Mutating a nanobody against a DUF3067 domain-containing protein

The surface covered by this nanobody, on a DUF3067 domain-containing protein from Synechococcales, had two parts: a long N-terminal loop bearing hydrophobic side chains, and a neighbouring helical face rich in glutamate and arginine. All structures and binding effects here were computed, not measured.

Target sequence: MSFKSNELNTGSFPSPIPLEVDEVVGCLRRRWGVTYDLKLLIKKDRIYLQMMWGFLEQQSFPLDEETFRENLNRTLEIINRAGQSGFVRNWLENVQAKPRLGRAITLPLPMDQRMDEFVL

Starting nanobody: QWQLVESGGGLVQAGGSLRLSCTASGFTVSKKSMGWYRQTAGNEREWVAFISSFDYKKYADSVKGRFTISRDNAKNTVYLQMNSLKPEDTAVYYCAAYTVKGGRVVAYWGQGTPVTVSS

Here is the predicted structure of the unmutated complex.
Amino acid sequence: MSFKSNELNTGSFPSPIPLEVDEVVGCLRRRWGVTYDLKLLIKKDRIYLQMMWGFLEQQSFPLDEETFRENLNRTLEIINRAGQSGFVRNWLENVQAKPRLGRAITLPLPMDQRMDEFVL
Amino acid sequence: QWQLVESGGGLVQAGGSLRLSCTASGFTVSKKSMGWYRQTAGNEREWVAFISSFDYKKYADSVKGRFTISRDNAKNTVYLQMNSLKPEDTAVYYCAAYTVKGGRVVAYWGQGTPVTVSS
Repeated sequence: MSFKSNELNTGSFPSPIPLEVDEVVGCLRRRWGVTYDLKLLIKKDRIYLQMMWGFLEQQSFPLDEETFRENLNRTLEIINRAGQSGFVRNWLENVQAKPRLGRAITLPLPMDQRMDEFVL
Repeated sequence: QWQLVESGGGLVQAGGSLRLSCTASGFTVSKKSMGWYRQTAGNEREWVAFISSFDYKKYADSVKGRFTISRDNAKNTVYLQMNSLKPEDTAVYYCAAYTVKGGRVVAYWGQGTPVTVSS
């Protein structure tokens, strides 16, 4: 065990510094060179964030950048309202895989009391 | 063992500058989101600045334009450059690193470094 400074505070932290569209786009481009599409998936009573294999810079991508950013912003607002911004941020920083055709990378979002009212 | 040690605090006159340092041991600052918080007696800690592992930076409105967060990966250190200091900036400043443990986000804290801004 080696978490030591003044008492590790595990219960309430971090306070939710919200994810922003420019932050997420910058992360995707820096880490993978393209802006992968992010989607929320509801399966039974669980919520998942998926990094899809489609990306904005594809010639065949069906959305323009403005619409892509608007959709991404809506997804991030849901994540932020659910108190999950820190969890998702850590995943974006640390996930080692990239999506492949037909195989999204999927992150289960933790079930908590904010997620019991999830709406898509 | 993972620790954060803040330094660089002290007494400074209003309008002055200080640079706080937060040196990590046991983990790599370049792979973590890091932040600075401050606390006055009898109050909750207030978020001040944030830097992601990919250098996205964000500041509380009260310090925007005056404070700058940065990272030196070679020294495993995060900095808070505080310019144009005001008496209202008087606080103990804490460095934080964020991670996920057991499906929850947790923070490592340093012991804090006191900053006093005199008028």

Residues are numbered sequentially along each chain, without an antibody scheme. At the start, the binder's CDR2 lay against target I17, E20, E23, C27, R30 and R89, while binder S33 and S53 hydrogen-bonded to target E93. CDR3 covered target G86, F87 and N90 and, with the framework, gripped the loop around target F13.

1. F54W+Y56W enlarged two CDR2 aromatics. F54 had rested on target E23, C27 and R30, while Y56 had touched target E23 and hydrogen-bonded to E20. The variant was predicted to perform on par with the running best, here the starting design. W54 added target E93 and a hydrogen bond to the E23 backbone, but W56 lost the bond to E20, so gains and losses may have cancelled.

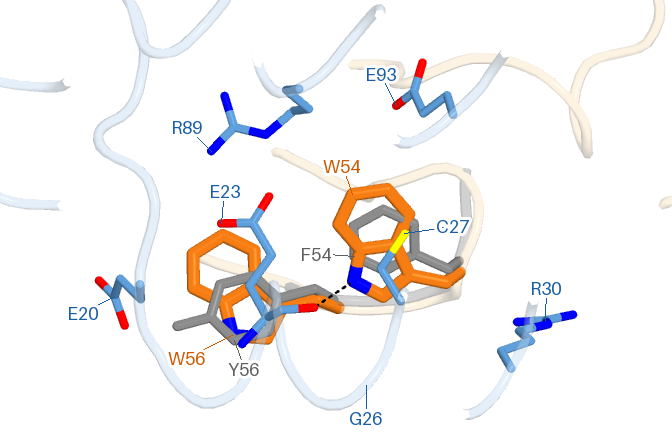
F54W+Y56W near target E20, E23, C27 and R30, with old side chains gray, new ones orange and target residues blue. Dashes in these pictures mark polar contacts in a single prediction; the description keeps to bonds found in a majority of the models.

2. F54W alone replaced the ring lying on target E23, C27 and R30. Predicted binding was unchanged, and the starting design stayed. In a shifted pose, the tryptophan reached target L92 and E93 and again bonded to the E23 backbone, suggesting that extra contact here was worth little in itself.

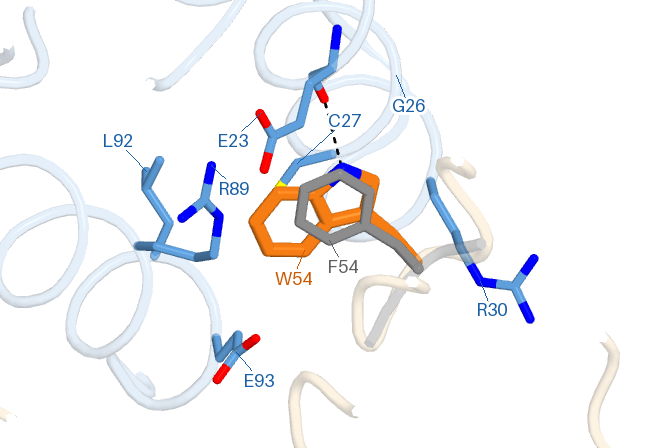
F54W beside target E23, C27, R30, L92 and E93.

3. Y56F+V105Y+A107Q removed the hydroxyl bonded to target E20 and changed two CDR3 residues: V105, on target G86 and F87, and A107, which grazed target N9 and F13. The variant was modelled as an equivalent binder and was not kept. The pose moved, placing F56 on target E20 and E23, Y105 on target P16 and G86, and Q107 on target F13. The lost hydrogen bond may have offset the new packing.

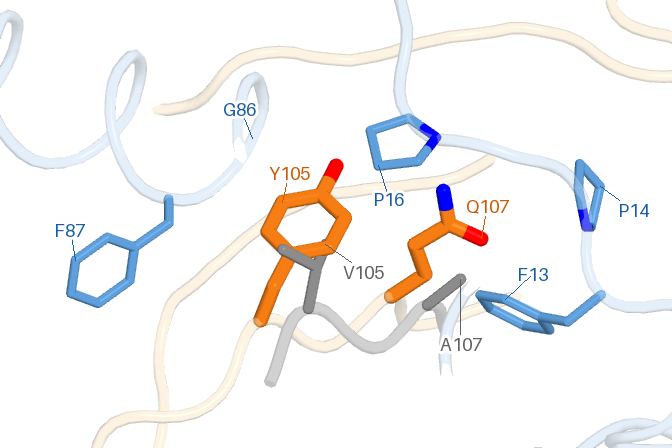
V105Y+A107Q with target F13, P16, G86 and F87.

4. V105Y alone enlarged the valine on target G86 and F87. Its predicted effect on binding was favorable, and it became the running best. The tyrosine kept those contacts and added target T10 and N90, probably helping by spanning loop and helix. Its companions in trial 3 had apparently masked the benefit.

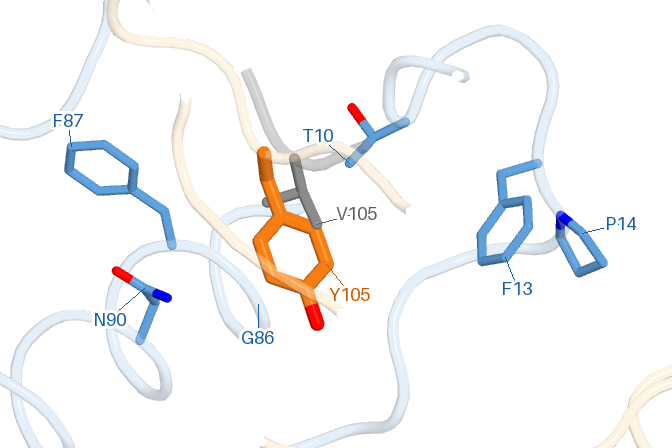
V105Y among target T10, G86, F87 and N90.

5. K31N+V100Y changed a CDR1 lysine that brushed target N94 and a CDR3 valine seated on target F87 and N90. The variant was expected to bind less tightly than the running best. N31 found no lasting partner, Y100 touched the same residues as valine, and binder V106 left target E7. The ring may have been too bulky, or the lost positive charge may have mattered.

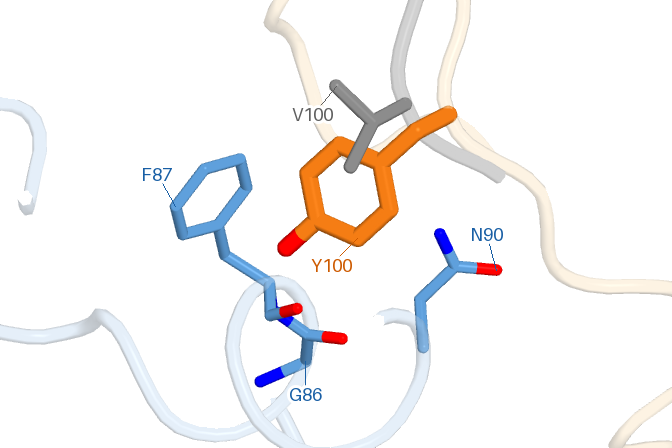
V100Y against target G86, F87 and N90.

6. F50W+S53H altered CDR2, where F50 lay on target I17 and R89, and S53 bonded to target E93 through both side chain and backbone. The variant performed far worse than the running best in the prediction. No reliable pose emerged, so contacts could not explain the drop, though crowding by either larger side chain was plausible.

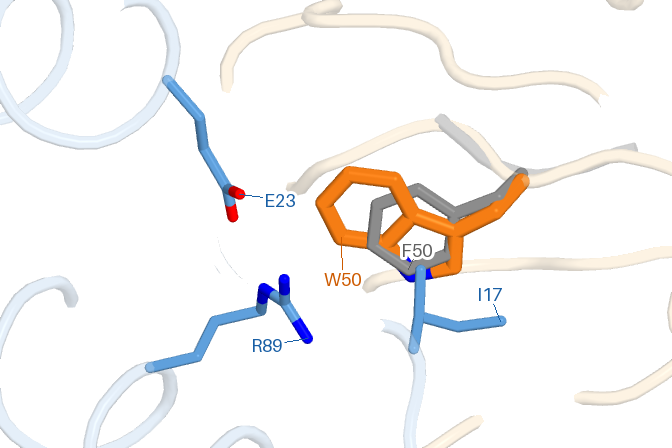
F50W with target I17, E23 and R89.

7. F54G deleted the ring that by then rested on target C27, R30 and E93. Computed binding was unchanged from the running best, and F54 stayed. The binder shifted, with the glycine backbone and S52 bonding to target E93 as S33 let go. The ring seemed dispensable, perhaps because the rearranged hydrogen bonds compensated.

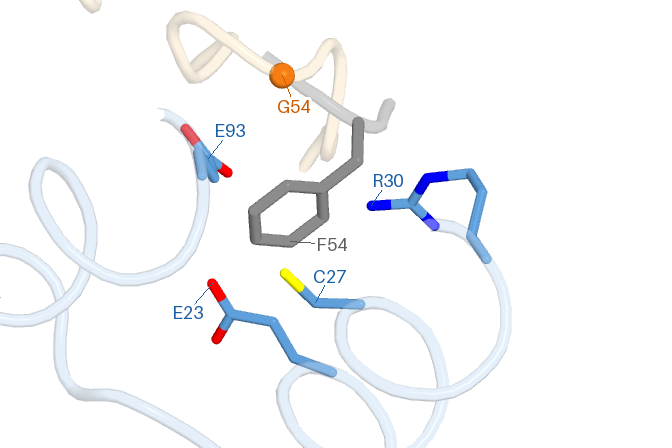
F54G near target C27, R30 and E93.

8. F54Y added a hydroxyl to that same ring on target C27, R30 and E93. Set against the running best, it was an equivalent binder in the model. The tyrosine hydrogen-bonded to target R31 and the E93 backbone. Such bonds often just replace bonds to water, which could explain the tie.

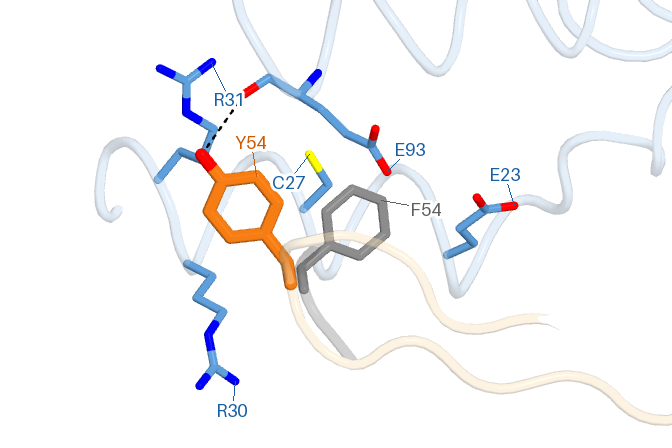
F54Y beside target C27, R30, R31 and E93.

9. K32R swapped a CDR1 lysine that had no persistent target contact. The computed effect was neutral. The arginine only skimmed target N90, E93 and N94, probably too loosely to count, although binder S33 gained a backbone hydrogen bond to target E93.

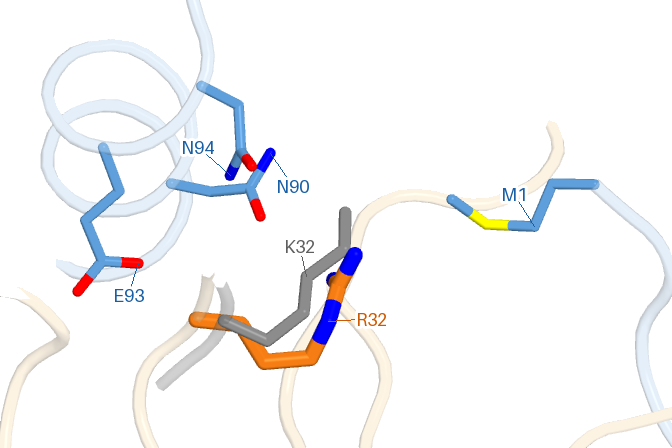
K32R near target N90, E93 and N94.

10. F50Y put a hydroxyl on the CDR2 ring covering target I17 and R89. The variant was expected to bind less tightly than the running best. Y50 kept that packing and hydrogen-bonded to target R89, but binder S53 lost its backbone bond to target E93, and binder W109 left target L8. Accommodating the polar group may have cost more than its new bond returned.

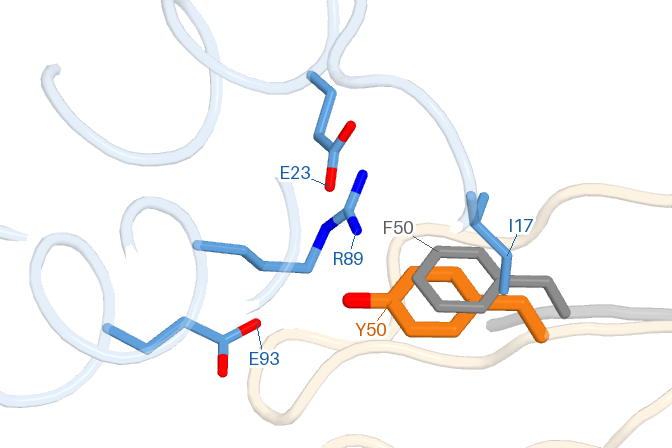
F50Y among target I17, R89 and E93.

11. D55Y+A107L changed a CDR2 aspartate at the edge of target R30 and the CDR3 alanine that now touched target F13 and paired backbones with L8. Predicted performance was on par with the running best. Y55 merely grazed target R30, and L107 target F13, so the added bulk apparently found little to hold.

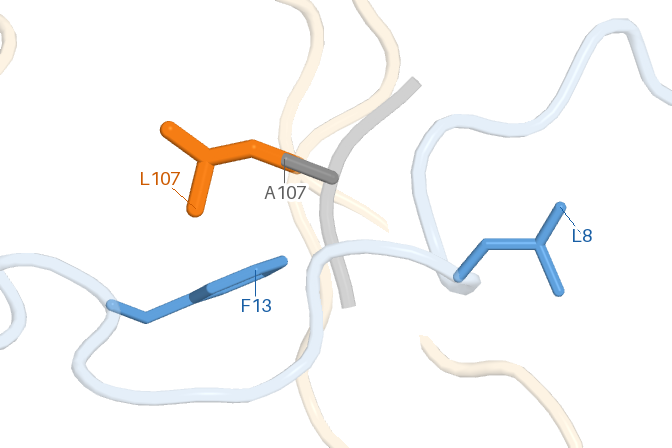
A107L with target L8 and F13.

12. S33H+V100H+V106Y replaced the CDR1 serine bonded to target E93 and two CDR3 valines, V100 on target F87 and N90, and V106 on target E7 and N9. Predicted binding was greatly weakened relative to the running best. The binder could not be placed with confidence, and no single mutation could be blamed.

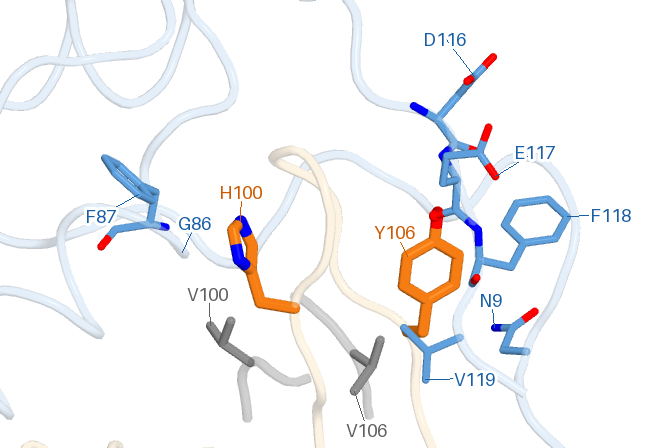
V100H+V106Y with target N9, G86 and F87.

13. S33K put a positive charge in place of the serine bonded to target E93. The variant was modelled as a far weaker binder than the running best, with no dependable pose. A salt bridge might look attractive here, but a site that suited a short serine probably lacked room for lysine.

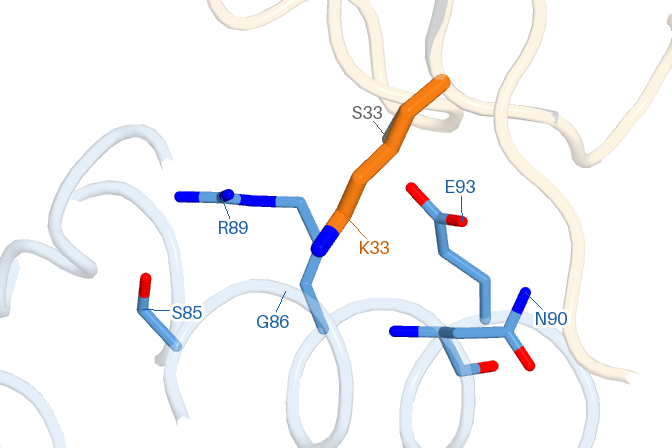
S33K laid onto the earlier design's pose, near target G86, R89, N90 and E93.

14. F54L+K101E made the side chain on target C27, R30 and E93 aliphatic and reversed a CDR3 charge lying just within reach of target E7. The predicted effect was strongly favorable, and both joined V105Y in the running best. In a shifted pose, E101 formed a salt bridge with target K4, while L54 kept the old packing and added target R31. Binder S33 and the S53 backbone lost their bonds to target E93. The earlier ties at position 54 made the salt bridge the likelier cause, but neither mutation was tested alone.

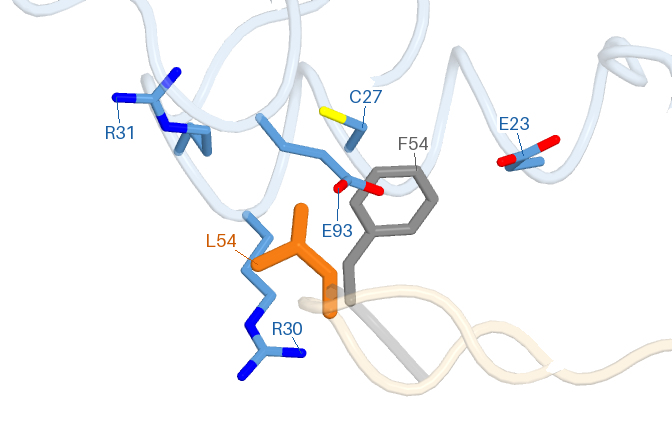
F54L against target C27, R30, R31 and E93.

15. S52T+Y98H+A107Q spanned CDR2 and CDR3. S52 had skimmed target R89 and E93, Y98 no longer had a stable contact, and A107 touched target F13 while pairing backbones with S5. The variant was expected to bind more tightly and became the running best. T52 remained peripheral, H98 had no regular partner, and Q107 kept only the backbone bond. Elsewhere, binder W2 gained target S2 and F3, and binder Y56 gained target D22. The mutated residues' own contacts did not explain the gain, which may have been indirect.

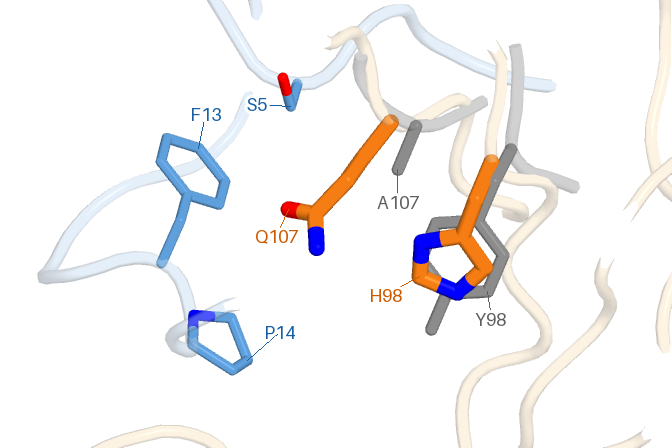
Y98H+A107Q with target S5, F13 and P14.

16. S33H alone replaced a serine that by now only brushed target R89 and E93. It was predicted to perform far worse than the running best. The histidine pressed against target R89, N90 and E93 and hydrogen-bonded to E93, but binder Y56, Y105 and V106 lost target D22, P16 and K4, respectively. Bulk here probably levered other parts of the interface apart, consistent with trials 12 and 13.

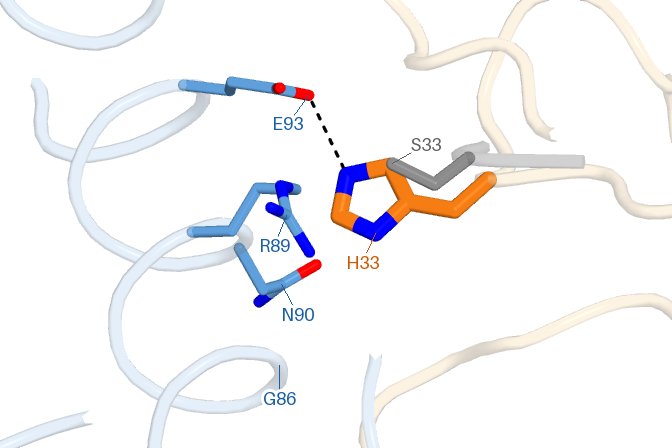
S33H among target R89, N90 and E93.

The overall best was the design from trial 15, carrying S52T+F54L+Y98H+K101E+V105Y+A107Q. It was predicted to bind far better than the start, with a confidently modelled interface.

Final nanobody: QWQLVESGGGLVQAGGSLRLSCTASGFTVSKKSMGWYRQTAGNEREWVAFITSLDYKKYADSVKGRFTISRDNAKNTVYLQMNSLKPEDTAVYYCAAHTVEGGRYVQYWGQGTPVTVSS

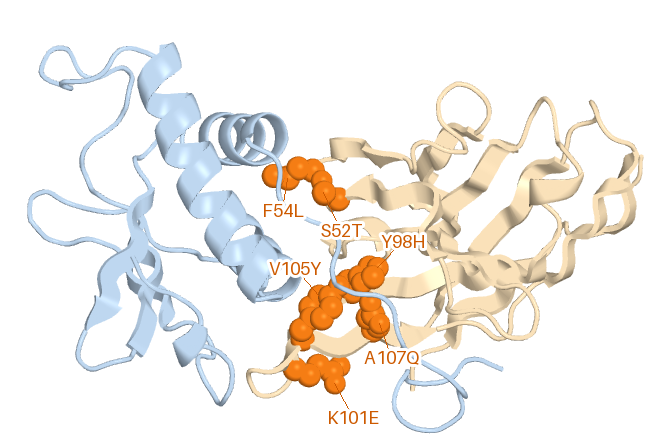
The final complex, with the target pale blue, the binder pale orange and side chains that differ from the start as orange spheres.

The predictions favored a binder that held both the target's N-terminal loop and its helical face. In CDR3, that meant tyrosine at 105 over target G86, the only gain traced to a single mutation, and probably an acidic residue at 101 facing target K4. Binder V100 covered target F87 and N90, while Q107 and W109 paired backbones with target S5 and F3. In CDR2, phenylalanine at 50 suited target I17 and R89, and S53 bonded to target E93. Binder Y56 and K58 engaged target E20, though other aromatics at 56 were tolerated in combinations. Position 54 accepted side chains from glycine to tryptophan, with leucine in the best design.

The predictions disfavored large residues at binder position 33 and tyrosine at 50. Extra bulk at 53 and 100 was also suspect, although it was tried only alongside other mutations. An added hydrogen bond was a poor guide by itself, since several came with unchanged or weaker predicted binding.